The target is a LytTR family DNA-binding domain-containing protein from Lactobacillus, possibly just one domain of it. The site approached by the nanobody combined an exposed stretch of strand, neighbouring loops and the end of a helix.

Target sequence: MIPVKYQDIYSLEVASRETNIYTENQQFSYHDRLSNMKANLPNYFIEASRSAIFNFNYIDHLELLDNWLIDVVLTNNYRIQISRRNIRNLKERLGI

Starting nanobody: EVQLVESGGGLVQAGGSLRLSCVASGITLSNYPMAWYRQPPGNERDWVATILKRGTYYADSVKGRFTVSRDNAKNTLYLQMNSLEPEDTATYYCWDFGNRIWGQGTLVTVSS

Here is the predicted structure of the unmutated complex.
Amino acid sequence: MIPVKYQDIYSLEVASRETNIYTENQQFSYHDRLSNMKANLPNYFIEASRSAIFNFNYIDHLELLDNWLIDVVLTNNYRIQISRRNIRNLKERLGI
Amino acid sequence: EVQLVESGGGLVQAGGSLRLSCVASGITLSNYPMAWYRQPPGNERDWVATILKRGTYYADSVKGRFTVSRDNAKNTLYLQMNSLEPEDTATYYCWDFGNRIWGQGTLVTVSS
């Protein structure tokens, strides 16, 4: 059981053998793999890459990069790179 | 009970302008991703515009002519439509990505 409500999570990232959980102002290490946690995440989480997932309710804006790549900037100013294979899904989830 | 209610549609001549409104109740719209879609008669719903907290994004067919915005004090999403063309004729819907709900729609008819 994670130590925070899902709705308060901004992003999750792989960190060695653990998962880092970021909220608006805090960071936690959680003793489980992101791949295991992924199946239980609510539908408002979007996979950014094999190593990162974020909550679309906290998107501030998108930054369009060279070569059609996209970064997501969250409302706590954290930046998440979207892997090339996940760009189509991101666009579909936001209607873009 | 979350509701989205669109208004501001009507009949307008080509070249004209309209501003659509989508008033939310049961939720606060402040930072949630929202969108406008439209459904031309006899066709599927097409994406028009998406608004994030700051970012706004538009379908190619409406760029430069349409502007999406929100007024958090009024809990309202807007679509300003300028330089309207007959191809813009459709029922316009707002969409709340978080709660996965549609409004009832407002009809826009653009005559040549």

Numbering runs sequentially along each chain, without an antibody scheme. The target's strand comprised D60, H61 and L62, while its F56, L94 and I96 offered hydrophobic surface nearby. All structures and changes in binding described here came from computation, not experiment.

## Design 1: L29F

The binder's L29, in CDR1, had no consistent contact with the target. Changing it to phenylalanine left predicted binding essentially unchanged. F29 did not engage the target either, which probably explains the indifference, although the binder's R54 lost a hydrogen bond to target H61. The starting nanobody remained the running best.

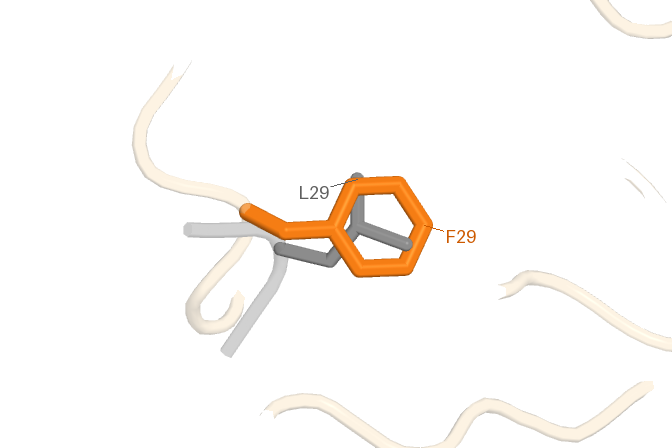
L29F is shown with the old side chain gray and the new one orange; target residues, blue in close-ups, are too distant to appear here. Dashes in these pictures mark polar contacts in a single prediction; only those that persist from model to model count as bonds in the text.

## Design 2: Y32F

Also in CDR1, Y32 only grazed target N57. Removing its hydroxyl with Y32F was predicted to improve binding, and this became the running best. F32 rested against N57, perhaps because a less polar ring could settle closer to the target loop.

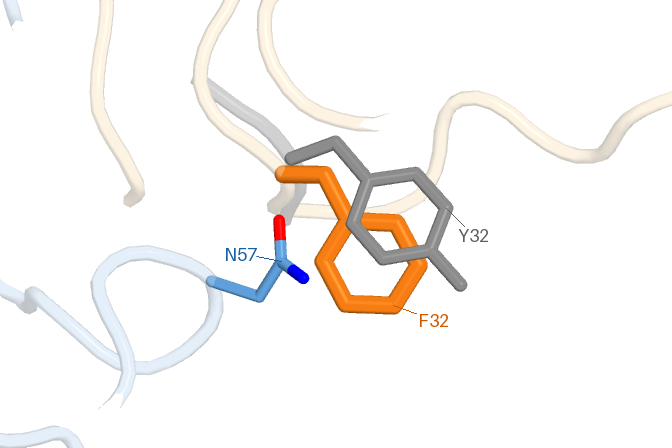
Y32F is shown beside target N57.

## Design 3: F97A and G98K

In CDR3, F97 lay against target F56, R93 and L94, while G98 brushed F56 and N57. Together, F97A and G98K were expected to reduce affinity sharply, and were dropped. K98 met F56, but A97 hardly reached the target, and the binder's F32 and P33 lost contact with N57. Losing the ring's hydrophobic cover is a plausible cause, though the lysine may share the blame.

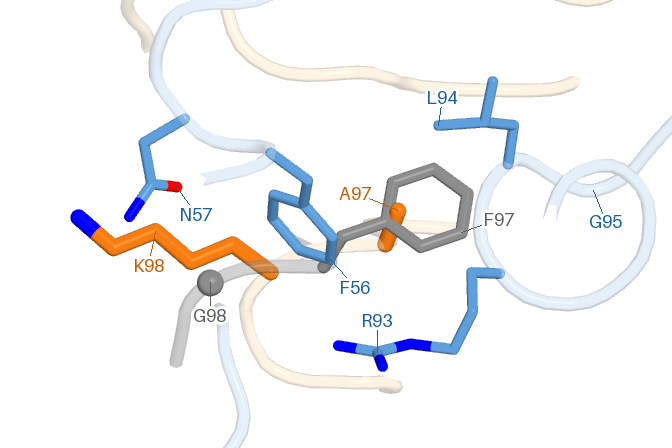
F97A and G98K are shown with target F56, N57, R93, L94 and G95.

## Design 4: Y57L and R100Y

The binder's Y57, in CDR2, hydrogen-bonded to the backbone of target L62 and leaned on L62 and I96. R100, in CDR3, skimmed target N43. With Y57L and R100Y, the nanobody was a much poorer predicted binder, so neither was kept. It could not be placed reliably on the target. Leucine cannot supply tyrosine's side-chain hydrogen bond, which may matter, but neither substitution was tested alone.

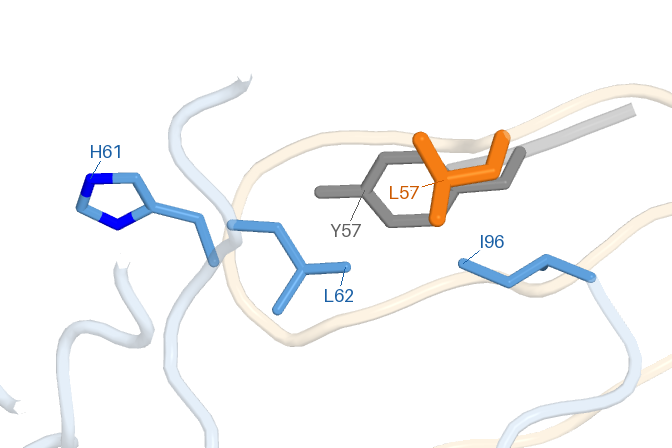
Y57L is shown with target H61, L62 and I96.

## Design 5: P33V and Y57W

P33V replaced a CDR1 proline that sat against target F56 and N57, while Y57W enlarged the ring beside target L62 and I96. The pair was predicted to be very harmful and was discarded. No dependable binding arrangement emerged. Valine may have loosened CDR1, or tryptophan may have failed to reproduce the bond made by tyrosine's hydroxyl.

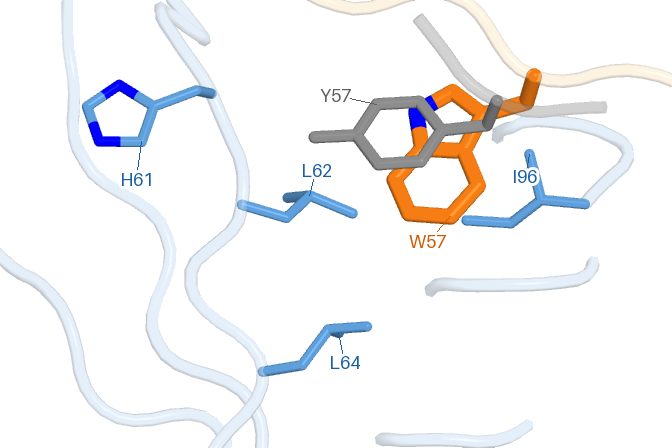
Y57W is shown with target H61, L62, L64 and I96.

## Design 6: G55I and R100Q

G55, in CDR2, shared a backbone hydrogen bond with target D60, whereas R100 lay at the fringe near target N43. Predicted binding was greatly reduced by G55I with R100Q, leaving the running best as it was. The modelled placement was uncertain. A branched side chain might obstruct the close approach of the backbones, although this design cannot separate the substitutions.

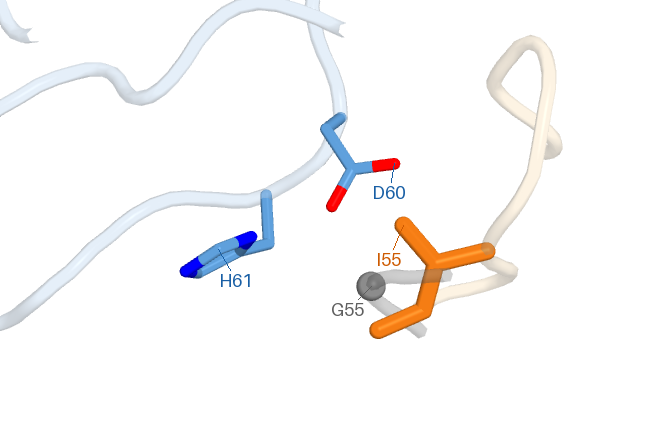
G55I is shown with target D60 and H61.

## Design 7: K53G

K53, in CDR2, rested on target D60 and T75. Removing its side chain with K53G was expected to enhance affinity, and it joined Y32F in the running best. G53 formed backbone-to-backbone hydrogen bonds with target I59 and D60. The binder's R54 added backbone hydrogen bonding to D60, and its L52 reached target L94. Glycine's small size and flexibility probably let CDR2 fit more closely along the strand.

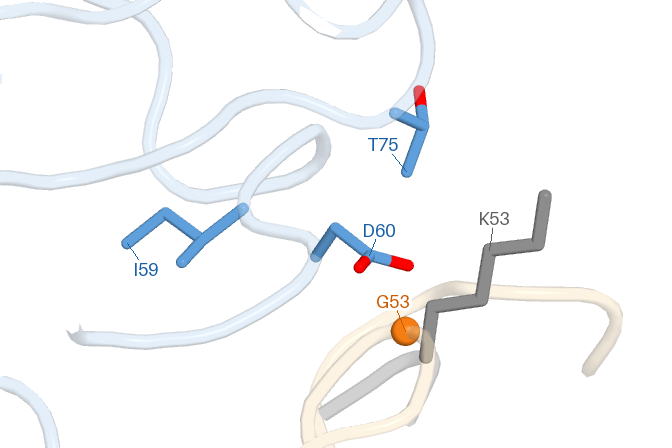
K53G is shown with target I59, D60 and T75.

## Design 8: G55S

G55S added a small polar side chain to the glycine paired with target D60. This was predicted to impair binding severely, so glycine stayed. S55 touched target H61 but lacked the backbone bond to D60, and the binder's G53 and R54 also lost hydrogen bonding to that residue. Even serine seems to have been enough to distort the turn.

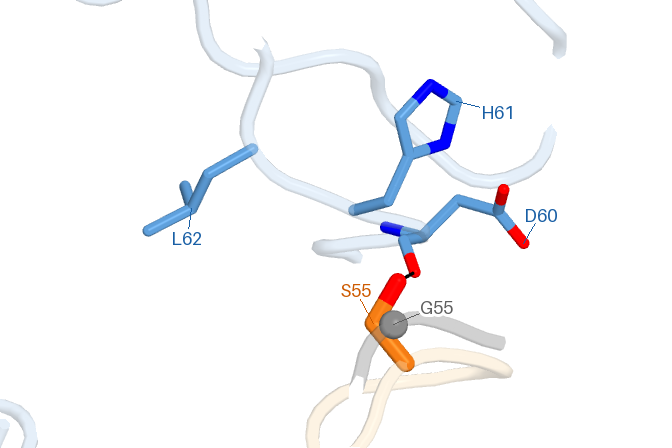
G55S is shown with target D60, H61 and L62.

## Design 9: F32M

The binder's F32 lay against target N57. Exchanging its ring for a flexible methionine was predicted to be harmless, but offered no clear gain and was not adopted. M32 preserved the contact, suggesting that a nonpolar side chain can serve here without being aromatic.

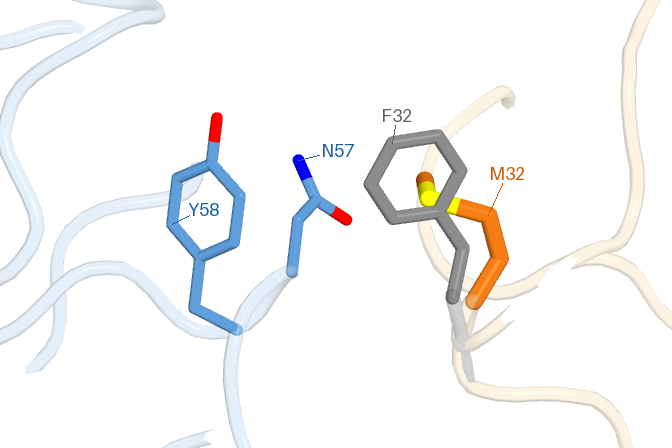
F32M is shown with target N57 and Y58.

## Design 10: F97W

F97W enlarged the CDR3 ring covering target F56, R93 and L94. The result was a poorer predicted binder, and phenylalanine was retained. W97 touched the same residues, but the binder's R100 now sat near target R93. The larger ring may have shifted CDR3, bringing these positive charges uncomfortably close.

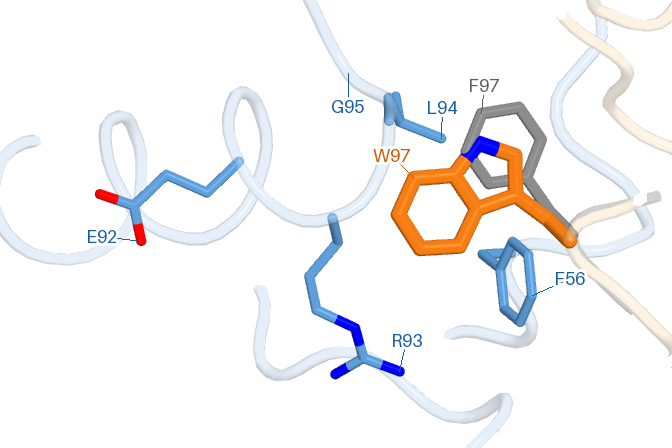
F97W is shown with target F56, E92, R93, L94 and G95.

## Design 11: G55R

G55R put a long, positive side chain where the binder's backbone bonded to target D60. It was expected to reduce affinity drastically and was rejected. No trustworthy complex was obtained. Any attraction to the acidic D60 apparently could not compensate for losing glycine, consistent with the serine and isoleucine variants.

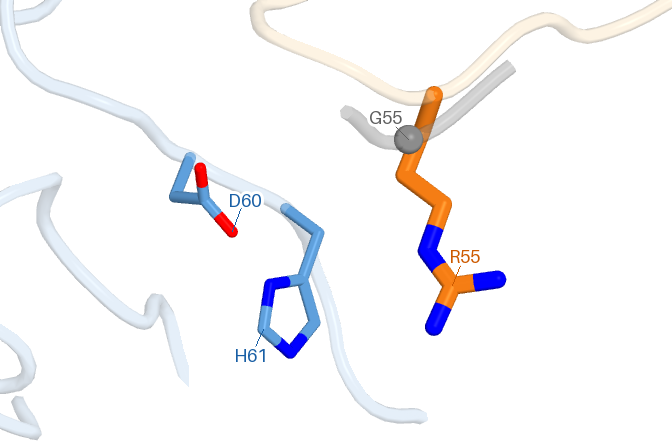
G55R is shown with target D60 and H61.

## Design 12: N31H

N31, in CDR1, made only glancing contact with target N57, I59 and T75. With histidine there, predicted binding was about the same, and the running best kept asparagine. H31 hydrogen-bonded to the backbone of target N57 and nestled against Y58 and T75. These added contacts do not explain the lack of benefit.

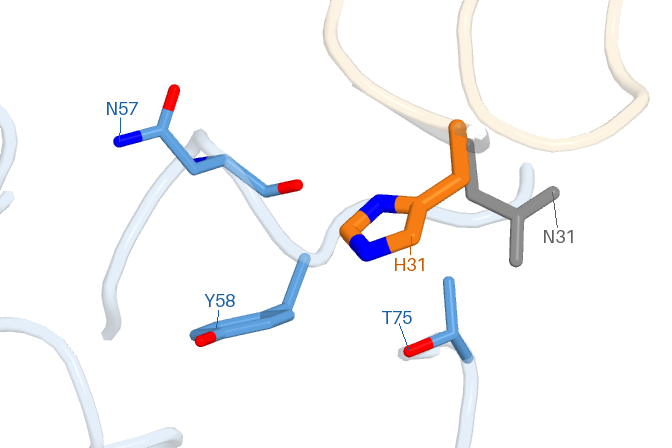
N31H is shown with target N57, Y58 and T75.

## Design 13: T50L and G98S

T50, in CDR2, hydrogen-bonded to the backbone of target L94, while G98, in CDR3, scarcely met target F56 and N57. Combining T50L and G98S was predicted to be helpful, and both entered the running best.

L50 traded the hydrogen bond for contact with target I96, and S98 gained a hydrogen bond to N57. Contacts disappeared between binder W47 and target G95, binder L52 and target L94, and binder Y57 and target I96. Leucine may suit the hydrophobic I96, and serine the polar N57, but either or both could account for the gain.

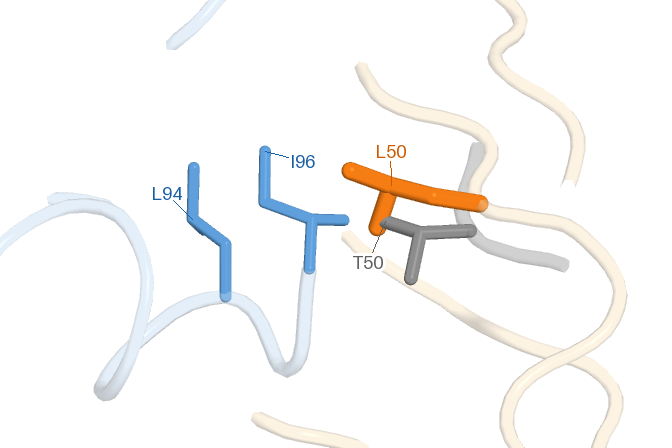
T50L is shown with target L94 and I96.

## Design 14: P33Y and S98N

The binder's P33 sat against target F56 and N57, and its S98 hydrogen-bonded to N57. Enlarging both through P33Y and S98N was predicted to impair binding greatly, so neither was carried forward. The nanobody's position was unresolved, and crowding around N57 is only a possible explanation.

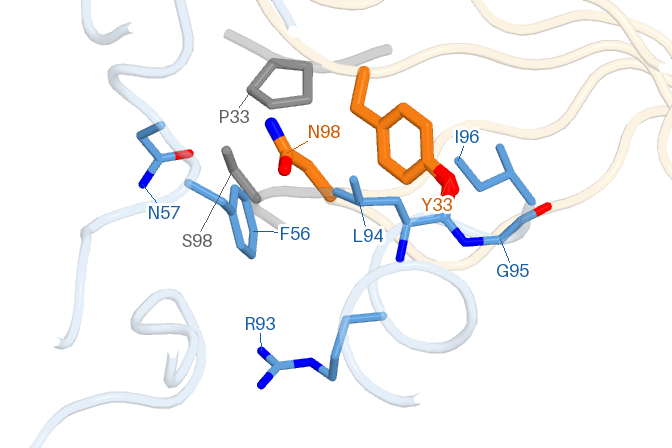
P33Y and S98N are shown with target F56, N57 and R93 through I96.

## Design 15: L52G and F97Q

L52, in CDR2, fitted against target I59, H61 and L62, while F97 covered target F56 and L94. Predicted binding fell steeply with L52G and F97Q, and the running best stood. There was no reliable model of the contacts. Both substitutions removed hydrophobic side chains from the interface, so either could have been costly.

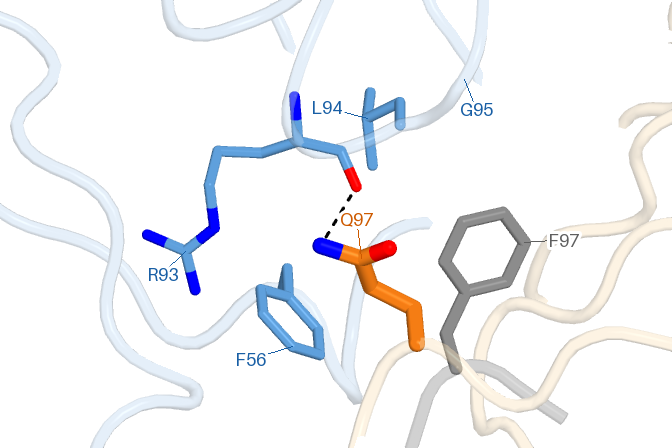
F97Q is shown with target F56, R93, L94 and G95.

## Design 16: L52Q

L52Q alone replaced the leucine beside target I59, H61 and L62 with a polar residue of similar size. It gave a far poorer predicted binder and was not kept. No convincing bound arrangement was found. Burying an amide against this largely nonpolar patch was probably unfavorable, and a need for hydrophobic bulk would also fit the glycine variant.

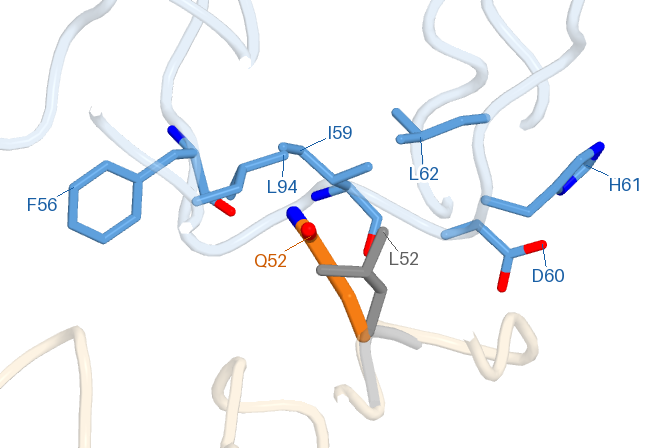
L52Q is laid onto the earlier design's pose, with target F56, I59, D60, H61, L62 and L94.

## The resulting nanobody

The overall best was design 13, carrying Y32F, T50L, K53G and G98S. It was a far better predicted binder than the starting nanobody, and its interface was modelled with confidence.

Final sequence: EVQLVESGGGLVQAGGSLRLSCVASGITLSNFPMAWYRQPPGNERDWVALILGRGTYYADSVKGRFTVSRDNAKNTLYLQMNSLEPEDTATYYCWDFSNRIWGQGTLVTVSS

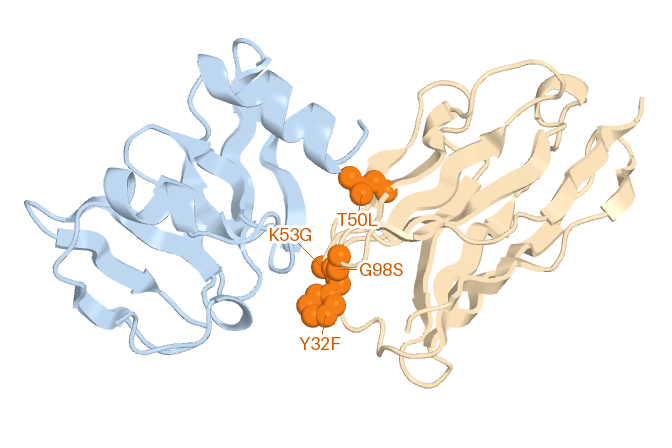
The final complex is shown with the target pale blue, the binder pale orange and the side chains that differ from the start as orange spheres.

## What this target wants

The predictions favor a CDR2 whose backbone hugs target I59 and D60. That means glycines at binder positions 53 and 55, with R54 between them forming a salt bridge to D60. Around this turn, they favor hydrophobic cover: binder L52 on target I59, H61 and L62, binder F97 on target F56 and L94, and binder W47 and L50 on target I96.

The binder's Y57 supplied a hydrogen bond to the target's L62 backbone. Around target N57, the favored combination was a nonpolar residue at 32, proline at 33 and a small hydrogen-bonding serine at 98. Positions 33, 50, 57 and 98 were changed only in pairs, so their individual preferences are less certain.

The predictions argue against adding a side chain at binder position 55, making 52 polar or enlarging the ring at 97. More tentatively, they also discourage removing that ring or replacing P33 or Y57.